The target is a FecR domain-containing protein from an uncultured Desulfobacter species, and the sequence used here may be one domain of it.

Target sequence: MDKKIYLALMAMLTVLPGFTQCGARETDAPVGIVKTLSGQVWIQRGEQRMPAALEMPLMTGDALETGGDAGVGIIFKDNSPLSLGPDSKFIIREFIFEPTKEKFTLIGSVVRGTLTYLSGLINKLKPESVEFRTPSAAISVRGTHLAIEVKEDS

The site is built largely from strands. Greasy side chains such as Ile74, Leu82, Leu115, Leu118 and Ile148 dominate it, with charge at Lys35, Arg142 and Lys151 and a helical patch around Pro99 and Leu121. The binder is a 70-residue miniprotein. Its second strand pairs backbone to backbone with target residues 145 to 151, its second helix covers the greasy strands, and its third helix reaches the helical patch.

Starting binder sequence: GEVEVEDDDGGVIVISFSEDDLDAAVEALVERFDIDRESARRMIDFVAILREEYGVPPAELLAEIRRERQ

Predicted structure:
């Protein structure tokens, strides 16, 4: 254990009482985590494009993109699993899971490809706040297990 | 297992399935979603079987919410 690290943390807490502003950025934790990977998977975050990795934290605004023989499985903080099949792109548009403030939102865009999803706690607590958007329609989650395909005209 | 398929004319297919017959769900994805069976099986298994392994149990999460509201 590095004592310099503890000393710096204690000094920051005592010198900056406003830095106990734990509430100012208490949601800077990831909204989900990558749990499974197969083949080529990329994450676009802002202007950065990076390869996905197991246990990689996901943030609101991330776009996940899979190659031709690829797939990814992620779990959101509300315990909802989501996976992408080959040639897919999914964007985490909004994710808010703040139970103490009763704020619940999951909005994702399925740009193309295939997706499976199992509803989590957001859907159980506020079902109208979970939505998957496609180029042609908005899809509300009506069951517990669903799969979505968005393809261009053949 | 029961598999319900909704197809819109905008190129979007939605399949609802249950854990009763995961093989039927995999076959529905292979048939309706132009993807290989290995990918379909990975996608179905991930959401149907592995949730409890990777997540926080819902009862524990709800209990934490109640404690923080006190």
């Amino acid at each position: 254990m590095d004592k310099k690290i503890y000393l710096a943390l204690m000094a920051m807490l005592t010198v900056l009482p406003g830095f106990t502003q734990c509430g100012a950025r208490e949601t800077d934790a990831p909204v989900g985590i990558v749990k499974t990977l197969s083949g080529q998977v990329w994450i676009q975050r802002g202007e950065q494009r990076m390869p996905a990795a197991l246990e990689m934290p996901l943030m609101t605004g991330d776009a996940l993109e899979t190659g031709g023989d690829a797939g990814v499985g992620i779990i959101f903080k509300d315990n909802s699993p989501l996976s992408l099949g080959p040639d897919s792109k999914f964007i985490i548009r909004e994710f808010i899971f703040e139970p103490t403030k009763e704020k619940f939102t999951l909005i994702g865009s399925v740009v193309r490809g295939t997706l499976t999803y199992l509803s989590g706690l957001i859907n159980k607590l506020k079902p109208e706040s979970v939505e998957f958007r496609t180029p042609s329609a908005a899809i509300s989650v009506r069951g517990t297990h669903l799969a979505i395909e968005v393809k261009e005209d053949s | 297992g029961e598999v319900e398929v909704e197809d819109d004319d905008g190129g979007v297919i939605v399949i609802s399935f249950s854990e009763d017959d995961l093989d039927a769900a995999v076959e529905a994805l292979v048939e309706r979603f132009d993807i290989d069976r290995e990918s379909a099986r990975r996608m179905i298994d991930f959401v149907a079987i592995l949730r409890e392994e990777y997540g926080v149990p819902p009862a524990e999460l709800l209990a934490e919410i109640r404690r923080e509201r006190q």

Everything said here about structure and binding is computed, and none of it has been measured in a laboratory. Each mutant is built from the current lead and replaces it only if it is superior by the score.

### Phe33 to Trp

Q: Phe33 sits in a binder loop before the second helix. What happens if this mutant carries a larger aromatic, Trp, there?

A: It is inferior by the score, so the current lead stays. Phe33 lies against the target's Thr114, Ala147, Ile148 and Glu149, and Trp33 touches the same four. The whole pose shifts, however, and binder Leu29 lets go of Ala147. The extra bulk probably fits less comfortably.

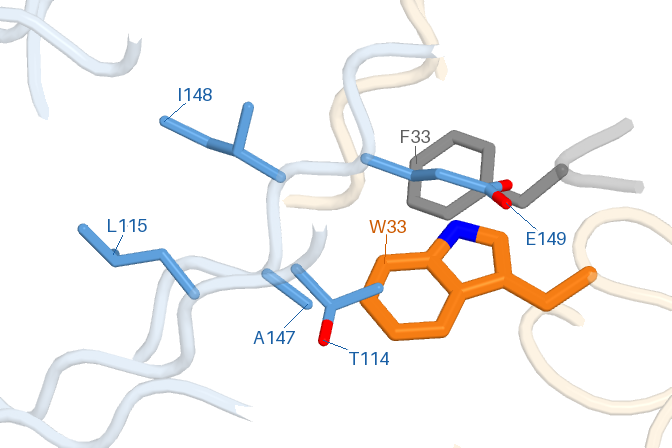
Phe33 (gray) to Trp (orange), with target residues Thr114, Leu115, Ala147, Ile148 and Glu149 in blue. These views use one predicted model apiece and draw its polar contacts as dashes; the discussion ignores those that don't recur across predictions.

### Glu19 to Phe

Q: Glu19 follows the binder's second strand. Can a charged residue give way to an aromatic one here?

A: By the score, this mutant is level with the current lead, which stays. Glu19 rests on the target's His145; Phe19 keeps that contact and adds Leu118. Meanwhile, binder Phe17 loses its backbone pairing with His145. Gains and losses may simply offset each other.

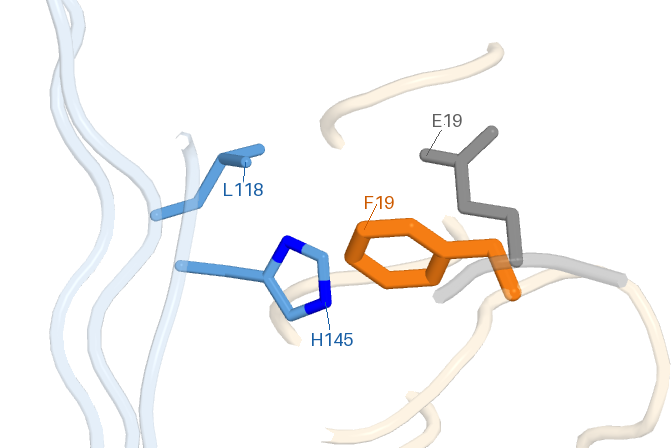
Glu19 to Phe, beside target residues Leu118 and His145.

### Phe17 to Tyr, with Arg51 to Leu

Q: Phe17 is at the end of the second strand, and Arg51 is in a loop after the second helix. What do a hydroxyl at one and a lost charge at the other do?

A: The double mutant is inferior by the score, and the current lead holds. Tyr17 keeps the backbone pairing with His145 and the contact with Leu146, and also meets Leu118 and Ala147. Leu51 keeps Leu118 but gives up Pro81. Elsewhere, Met43 loses its backbone hydrogen bond to Thr116. The contacts do not say which mutation matters more.

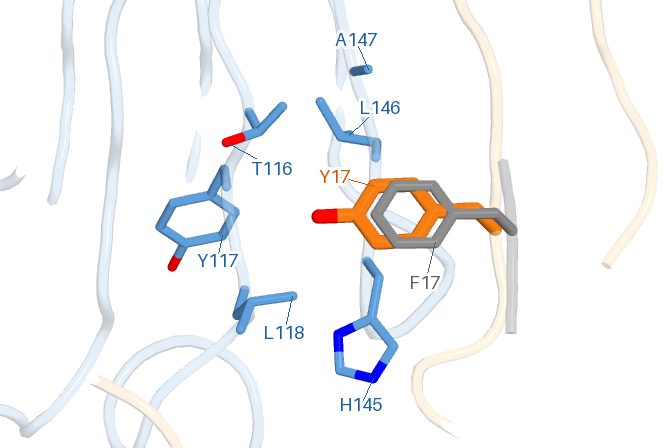
Phe17 to Tyr, near target residues Thr116, Tyr117, Leu118, His145, Leu146 and Ala147.

### Val12 to His, with Arg51 to Val

Q: Val12 lies on the second strand. Will the site accept a polar ring there, alongside a small greasy residue at 51?

A: It does so without profit: the mutant is level by the score and the current lead remains. Val12 touches the target's Thr134 and Val150. His12 keeps Thr134, trades Val150 for Ile139, and hydrogen-bonds to Ser136. Val51 retains both of Arg51's contacts, Pro81 and Leu118. The new polar contact may make up for the lost greasy one.

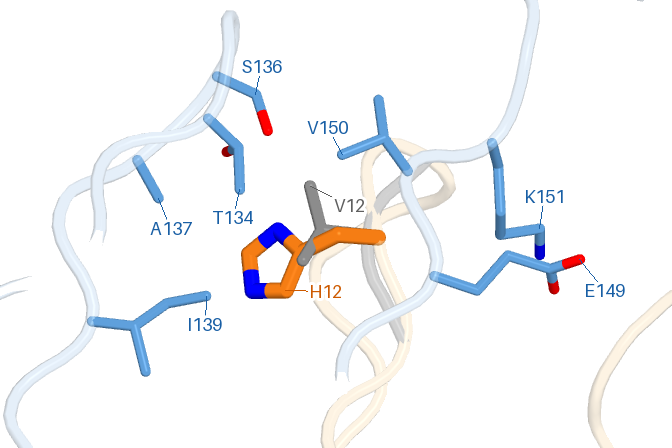
Val12 to His, with target residues Thr134, Ser136, Ala137, Ile139, Glu149, Val150 and Lys151.

### Leu29 to Arg, with Pro57 to Phe

Q: Leu29 is on the first helix, and Pro57 is in the loop before the third. What follows from a positive charge at one and an aromatic at the other?

A: This mutant is far inferior by the score, so the current lead stays. Leu29 had rested on the target's Ala147, while Pro57 had no lasting contact. The model now finds no reliable placement, leaving no new contacts to compare. A charge facing a small greasy residue is a plausible problem, but the two mutations are not separated.

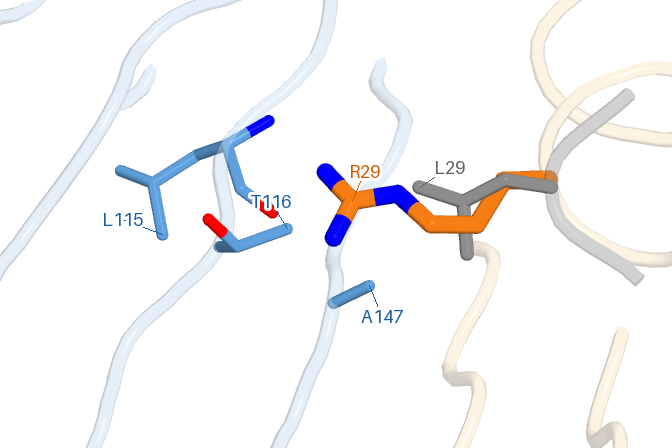
Leu29 to Arg, laid onto the earlier pose, near target residues Leu115, Thr116 and Ala147.

### Phe33 to Tyr, with Arg69 to Lys

Q: Back to the loop at Phe33, now with Tyr, while Arg69 near the end of the third helix becomes Lys. Is that gentler than Trp?

A: No. The mutant is far inferior by the score, and the current lead is kept. Phe33's contacts with Thr114, Ala147, Ile148 and Glu149 cannot be traced into a new pose, because none is predicted reliably. Arg69 only grazed Pro99. The added hydroxyl may sit poorly among greasy neighbors, though the Lys could also contribute.

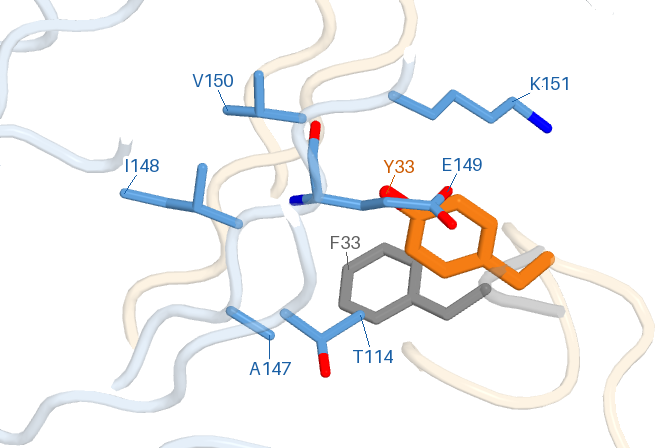
Phe33 to Tyr, laid onto the earlier pose, with target residues Thr114, Ala147, Ile148, Glu149, Val150 and Lys151.

### Phe17 to Arg, with Asp34 to Tyr

Q: What if Phe17 becomes a long, positively charged side chain, and Asp34, in the loop beside Phe33, becomes Tyr?

A: The result is far inferior by the score; the current lead stands. Phe17 had lain against His145 and Leu146, and Asp34 had merely brushed Glu149. No trustworthy pose remains. Swapping an aromatic for a charge beside Leu146 is a likely cost, but Tyr34 may share the blame.

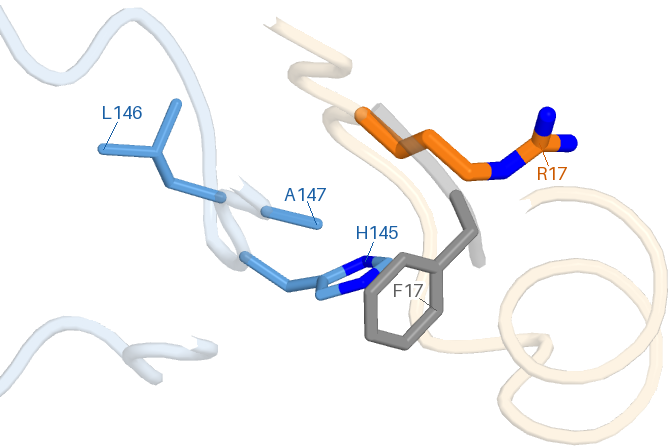
Phe17 to Arg, near target residues His145, Leu146 and Ala147.

### Glu6 to Ser, with Pro57 to Asp

Q: Glu6, on the first strand, forms a salt bridge with the target's Arg142. How much is lost when Ser replaces it and Asp replaces Pro57?

A: Nothing that shows: the mutant is level by the score, and the current lead stays. Ser6 has no lasting contact with the target, and position 57 has none before or after. The salt bridge may be too exposed to add much to predicted binding.

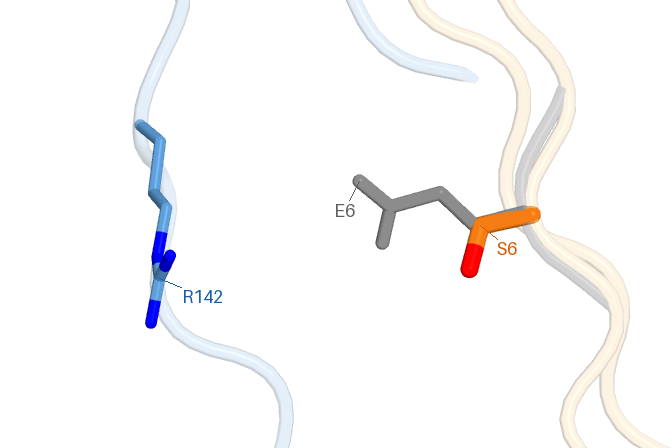
Glu6 to Ser, beside target residue Arg142.

### Phe17 to Leu, with Met43 to Trp

Q: Met43 sits mid-helix over the greasy strands. Can Trp fill its place while Leu replaces Phe17?

A: Together they are far inferior by the score, and the current lead holds. Leu17 keeps the backbone pairing and the contacts with His145 and Leu146, and adds Ala147. Trp43 keeps Thr114, Leu115 and Thr116 and hydrogen-bonds to Ser83, but leaves Leu84 and Gly85 and loses the backbone hydrogen bond to Thr116. Trp's bulk may fit badly, yet the contacts do not account for so large a drop.

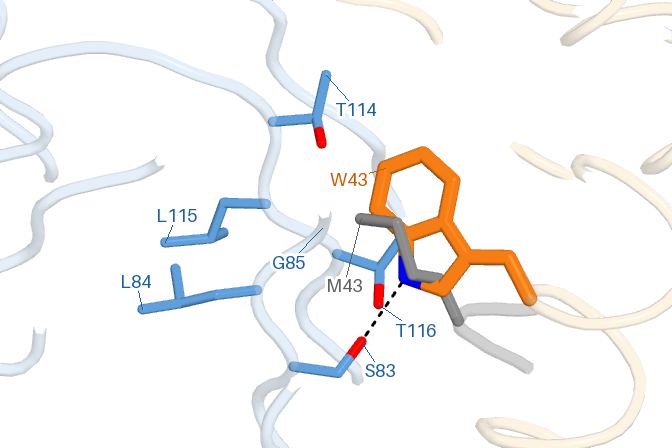
Met43 to Trp, among target residues Ser83, Leu84, Gly85, Thr114, Leu115 and Thr116.

### Tyr54 to Leu, with Glu68 to His

Q: Tyr54 is in the loop leading to the third helix, and Glu68 is near that helix's end. Are the ring and the charge needed?

A: Apparently not: the mutant is level by the score, and the current lead stays. Tyr54 touches the target's Lys35 and Ile75; Leu54 keeps only Ile75. His68 exchanges Thr100 for Phe104. Leu probably preserves enough greasy contact at Ile75.

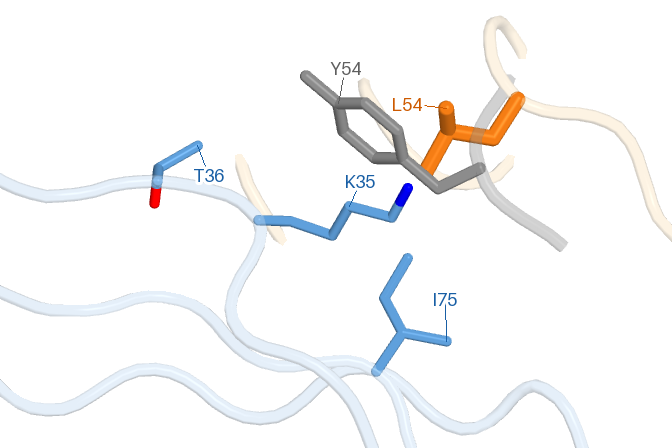
Tyr54 to Leu, near target residues Lys35, Thr36 and Ile75.

### Ser16 to Gly, with Met43 to Ala

Q: If a larger residue at 43 has been tried, what about a much smaller one, with Gly at Ser16 on the second strand?

A: That mutant is inferior by the score, leaving the current lead in place. Met43 spans Leu84, Gly85, Thr114, Leu115 and Thr116, whereas Ala43 just grazes Thr116. Position 16 skims His145 and Leu146 either way. The lost greasy coverage at 43 is the likelier cause, though not an isolated one.

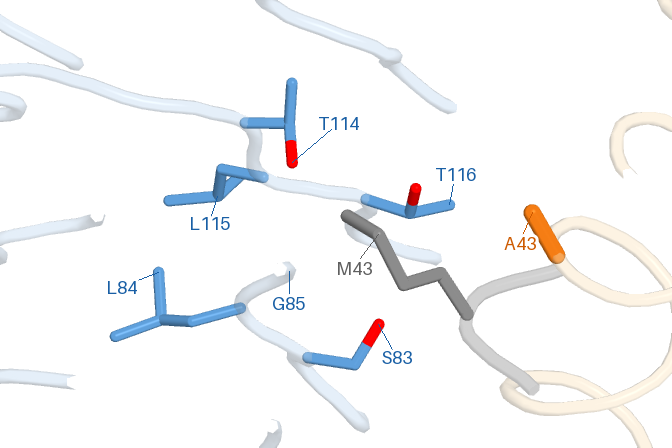
Met43 to Ala, with target residues Ser83, Leu84, Gly85, Thr114, Leu115 and Thr116.

### Phe17 to Thr, with Tyr54 to Trp

Q: Now Phe17 becomes small and polar, and Tyr54 becomes a larger aromatic. Does the interface survive?

A: Not in the model. The mutant is far inferior by the score, with no dependable pose, and the current lead stays. The earlier contacts were Phe17 with His145 and Leu146, and Tyr54 with Lys35 and Ile75. Thr is probably too small to replace the ring, but Trp54 could matter too.

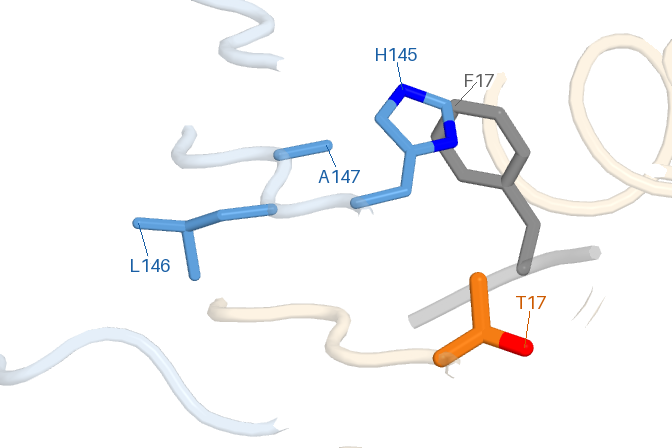
Phe17 to Thr, beside target residues His145, Leu146 and Ala147.

### Arg41 to Glu

Q: Arg41 is on the second helix and has no lasting contact with the target. Can reversing its charge matter?

A: It can: this mutant is superior by the score and becomes the current lead, so Glu41 is carried forward. Glu41 does not touch the target either. The pose shifts, bringing Phe17 onto Thr116 and Leu118, while Met43 gives up Thr116. These contacts do not clearly explain the gain.

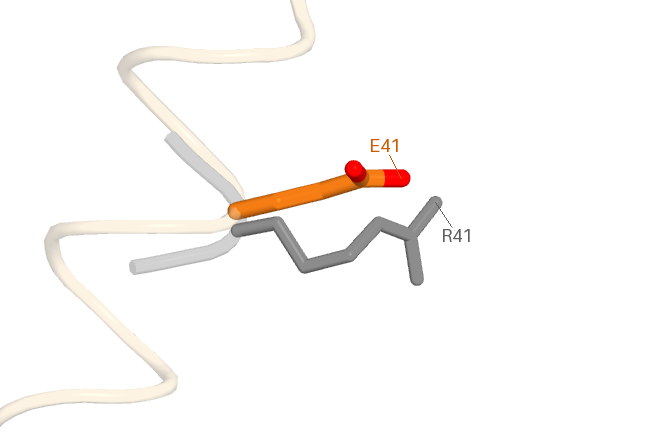
Arg41 to Glu, with no target residue close enough to be drawn.

### Glu6 to Ser

Q: On the new lead, Glu6 to Ser returns, this time alone. Does the salt bridge count now?

A: The mutant is again level by the score, and the current lead keeps Glu6. The contact with Arg142 disappears and nothing replaces it. As before, this charge pair seems to add little to predicted binding.

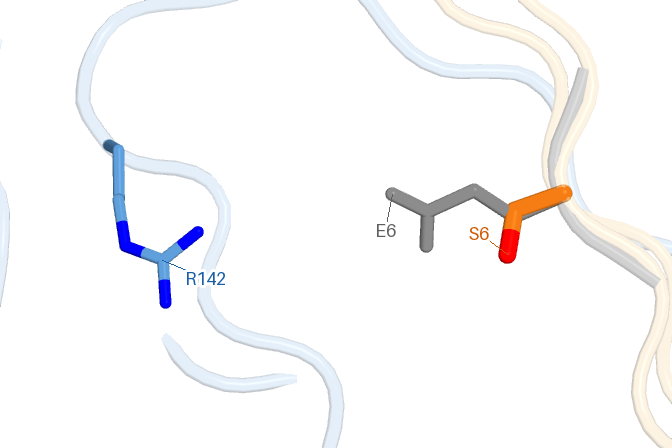
Glu6 to Ser on the newer lead, near target residue Arg142.

### Ser16 to Val

Q: What does a greasy, branched side chain do in place of Ser16?

A: It makes no real difference: the mutant is level by the score, and the current lead stays. Ser16 skims Thr144, His145 and Leu146; Val16 settles on Thr144 alone. One modest contact probably adds little.

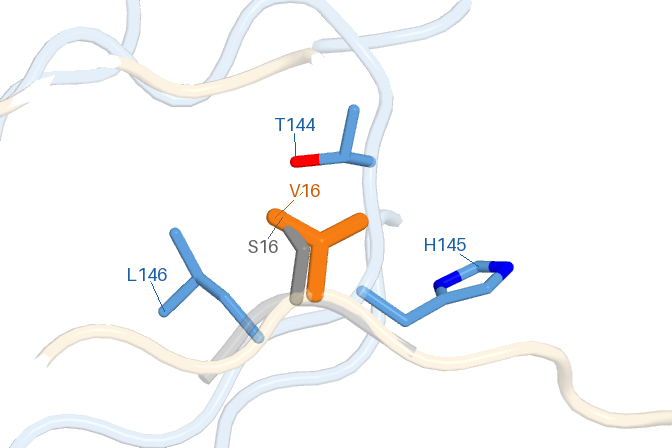
Ser16 to Val, with the old binder laid onto the new pose, near target residues Thr144, His145 and Leu146.

### Asp8 to Tyr, with Leu50 to Phe

Q: Asp8 ends the first strand, and Leu50 is in the loop after the second helix. What do two aromatics bring?

A: The pair is superior by the score and becomes the current lead. Asp8 only brushed Ser136 and Ala137, while Tyr8 rests on Ala137 and Ile139. Phe50 leaves Lys35, Gly73, Ile74 and Pro81 for Asn79. Met43 also regains its backbone hydrogen bond to Thr116. Tyr8's added greasy contact may help, but neither mutation is tested alone.

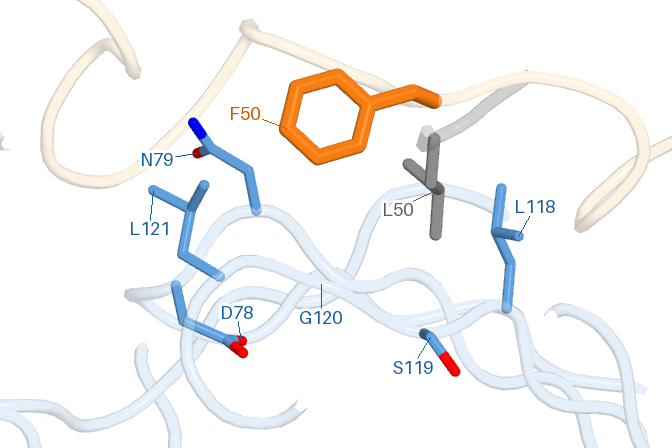
Leu50 to Phe, with the old binder laid onto the new pose, near target residues Asp78, Asn79, Leu118, Ser119, Gly120 and Leu121.

### What this target wants

This last mutant, carrying Glu41, Tyr8 and Phe50, is the best overall, and far superior to the starting binder by the score.

Final binder sequence: GEVEVEDYDGGVIVISFSEDDLDAAVEALVERFDIDRESAERMIDFVAIFREEYGVPPAELLAEIRRERQ

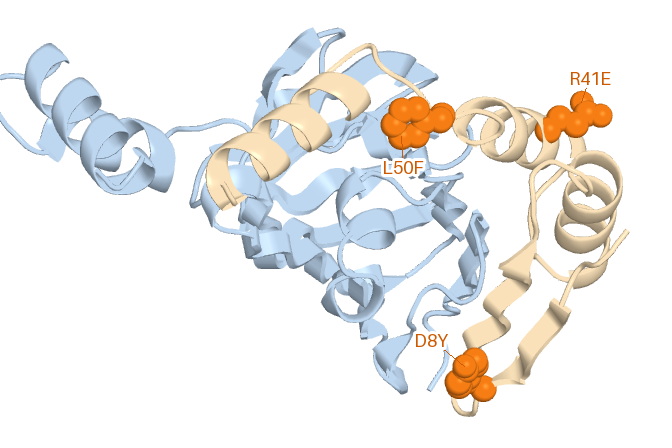
The whole final complex, with the target in pale blue, the binder in pale orange and the changed side chains as orange spheres.

The predictions favor a binder strand paired with target residues 145 to 151, ending in Phe at 17. Tyr, Arg, Leu and Thr there all come out inferior, though always beside a second mutation. They also favor Phe at 33: Trp alone is inferior, and Tyr is far inferior in company. At 43, a mid-sized greasy side chain like Met looks best, since Ala and Trp both lose ground, again with partners.

Other positions are more forgiving. Glu6 can become Ser, Glu19 can become Phe and Ser16 can become Val with little predicted change. His12 and Leu54 are tolerated within double mutants. Aromatics at 8 and 50 are favored as a pair, and Glu at 41 is favored for reasons the contacts leave open.

What should be avoided? The predictions warn against Arg at 17 or 29, where the target offers Leu146 and Ala147, although neither charge is tested alone. They also advise against assuming that a bigger side chain, or a longer list of contacts, improves the predicted binding.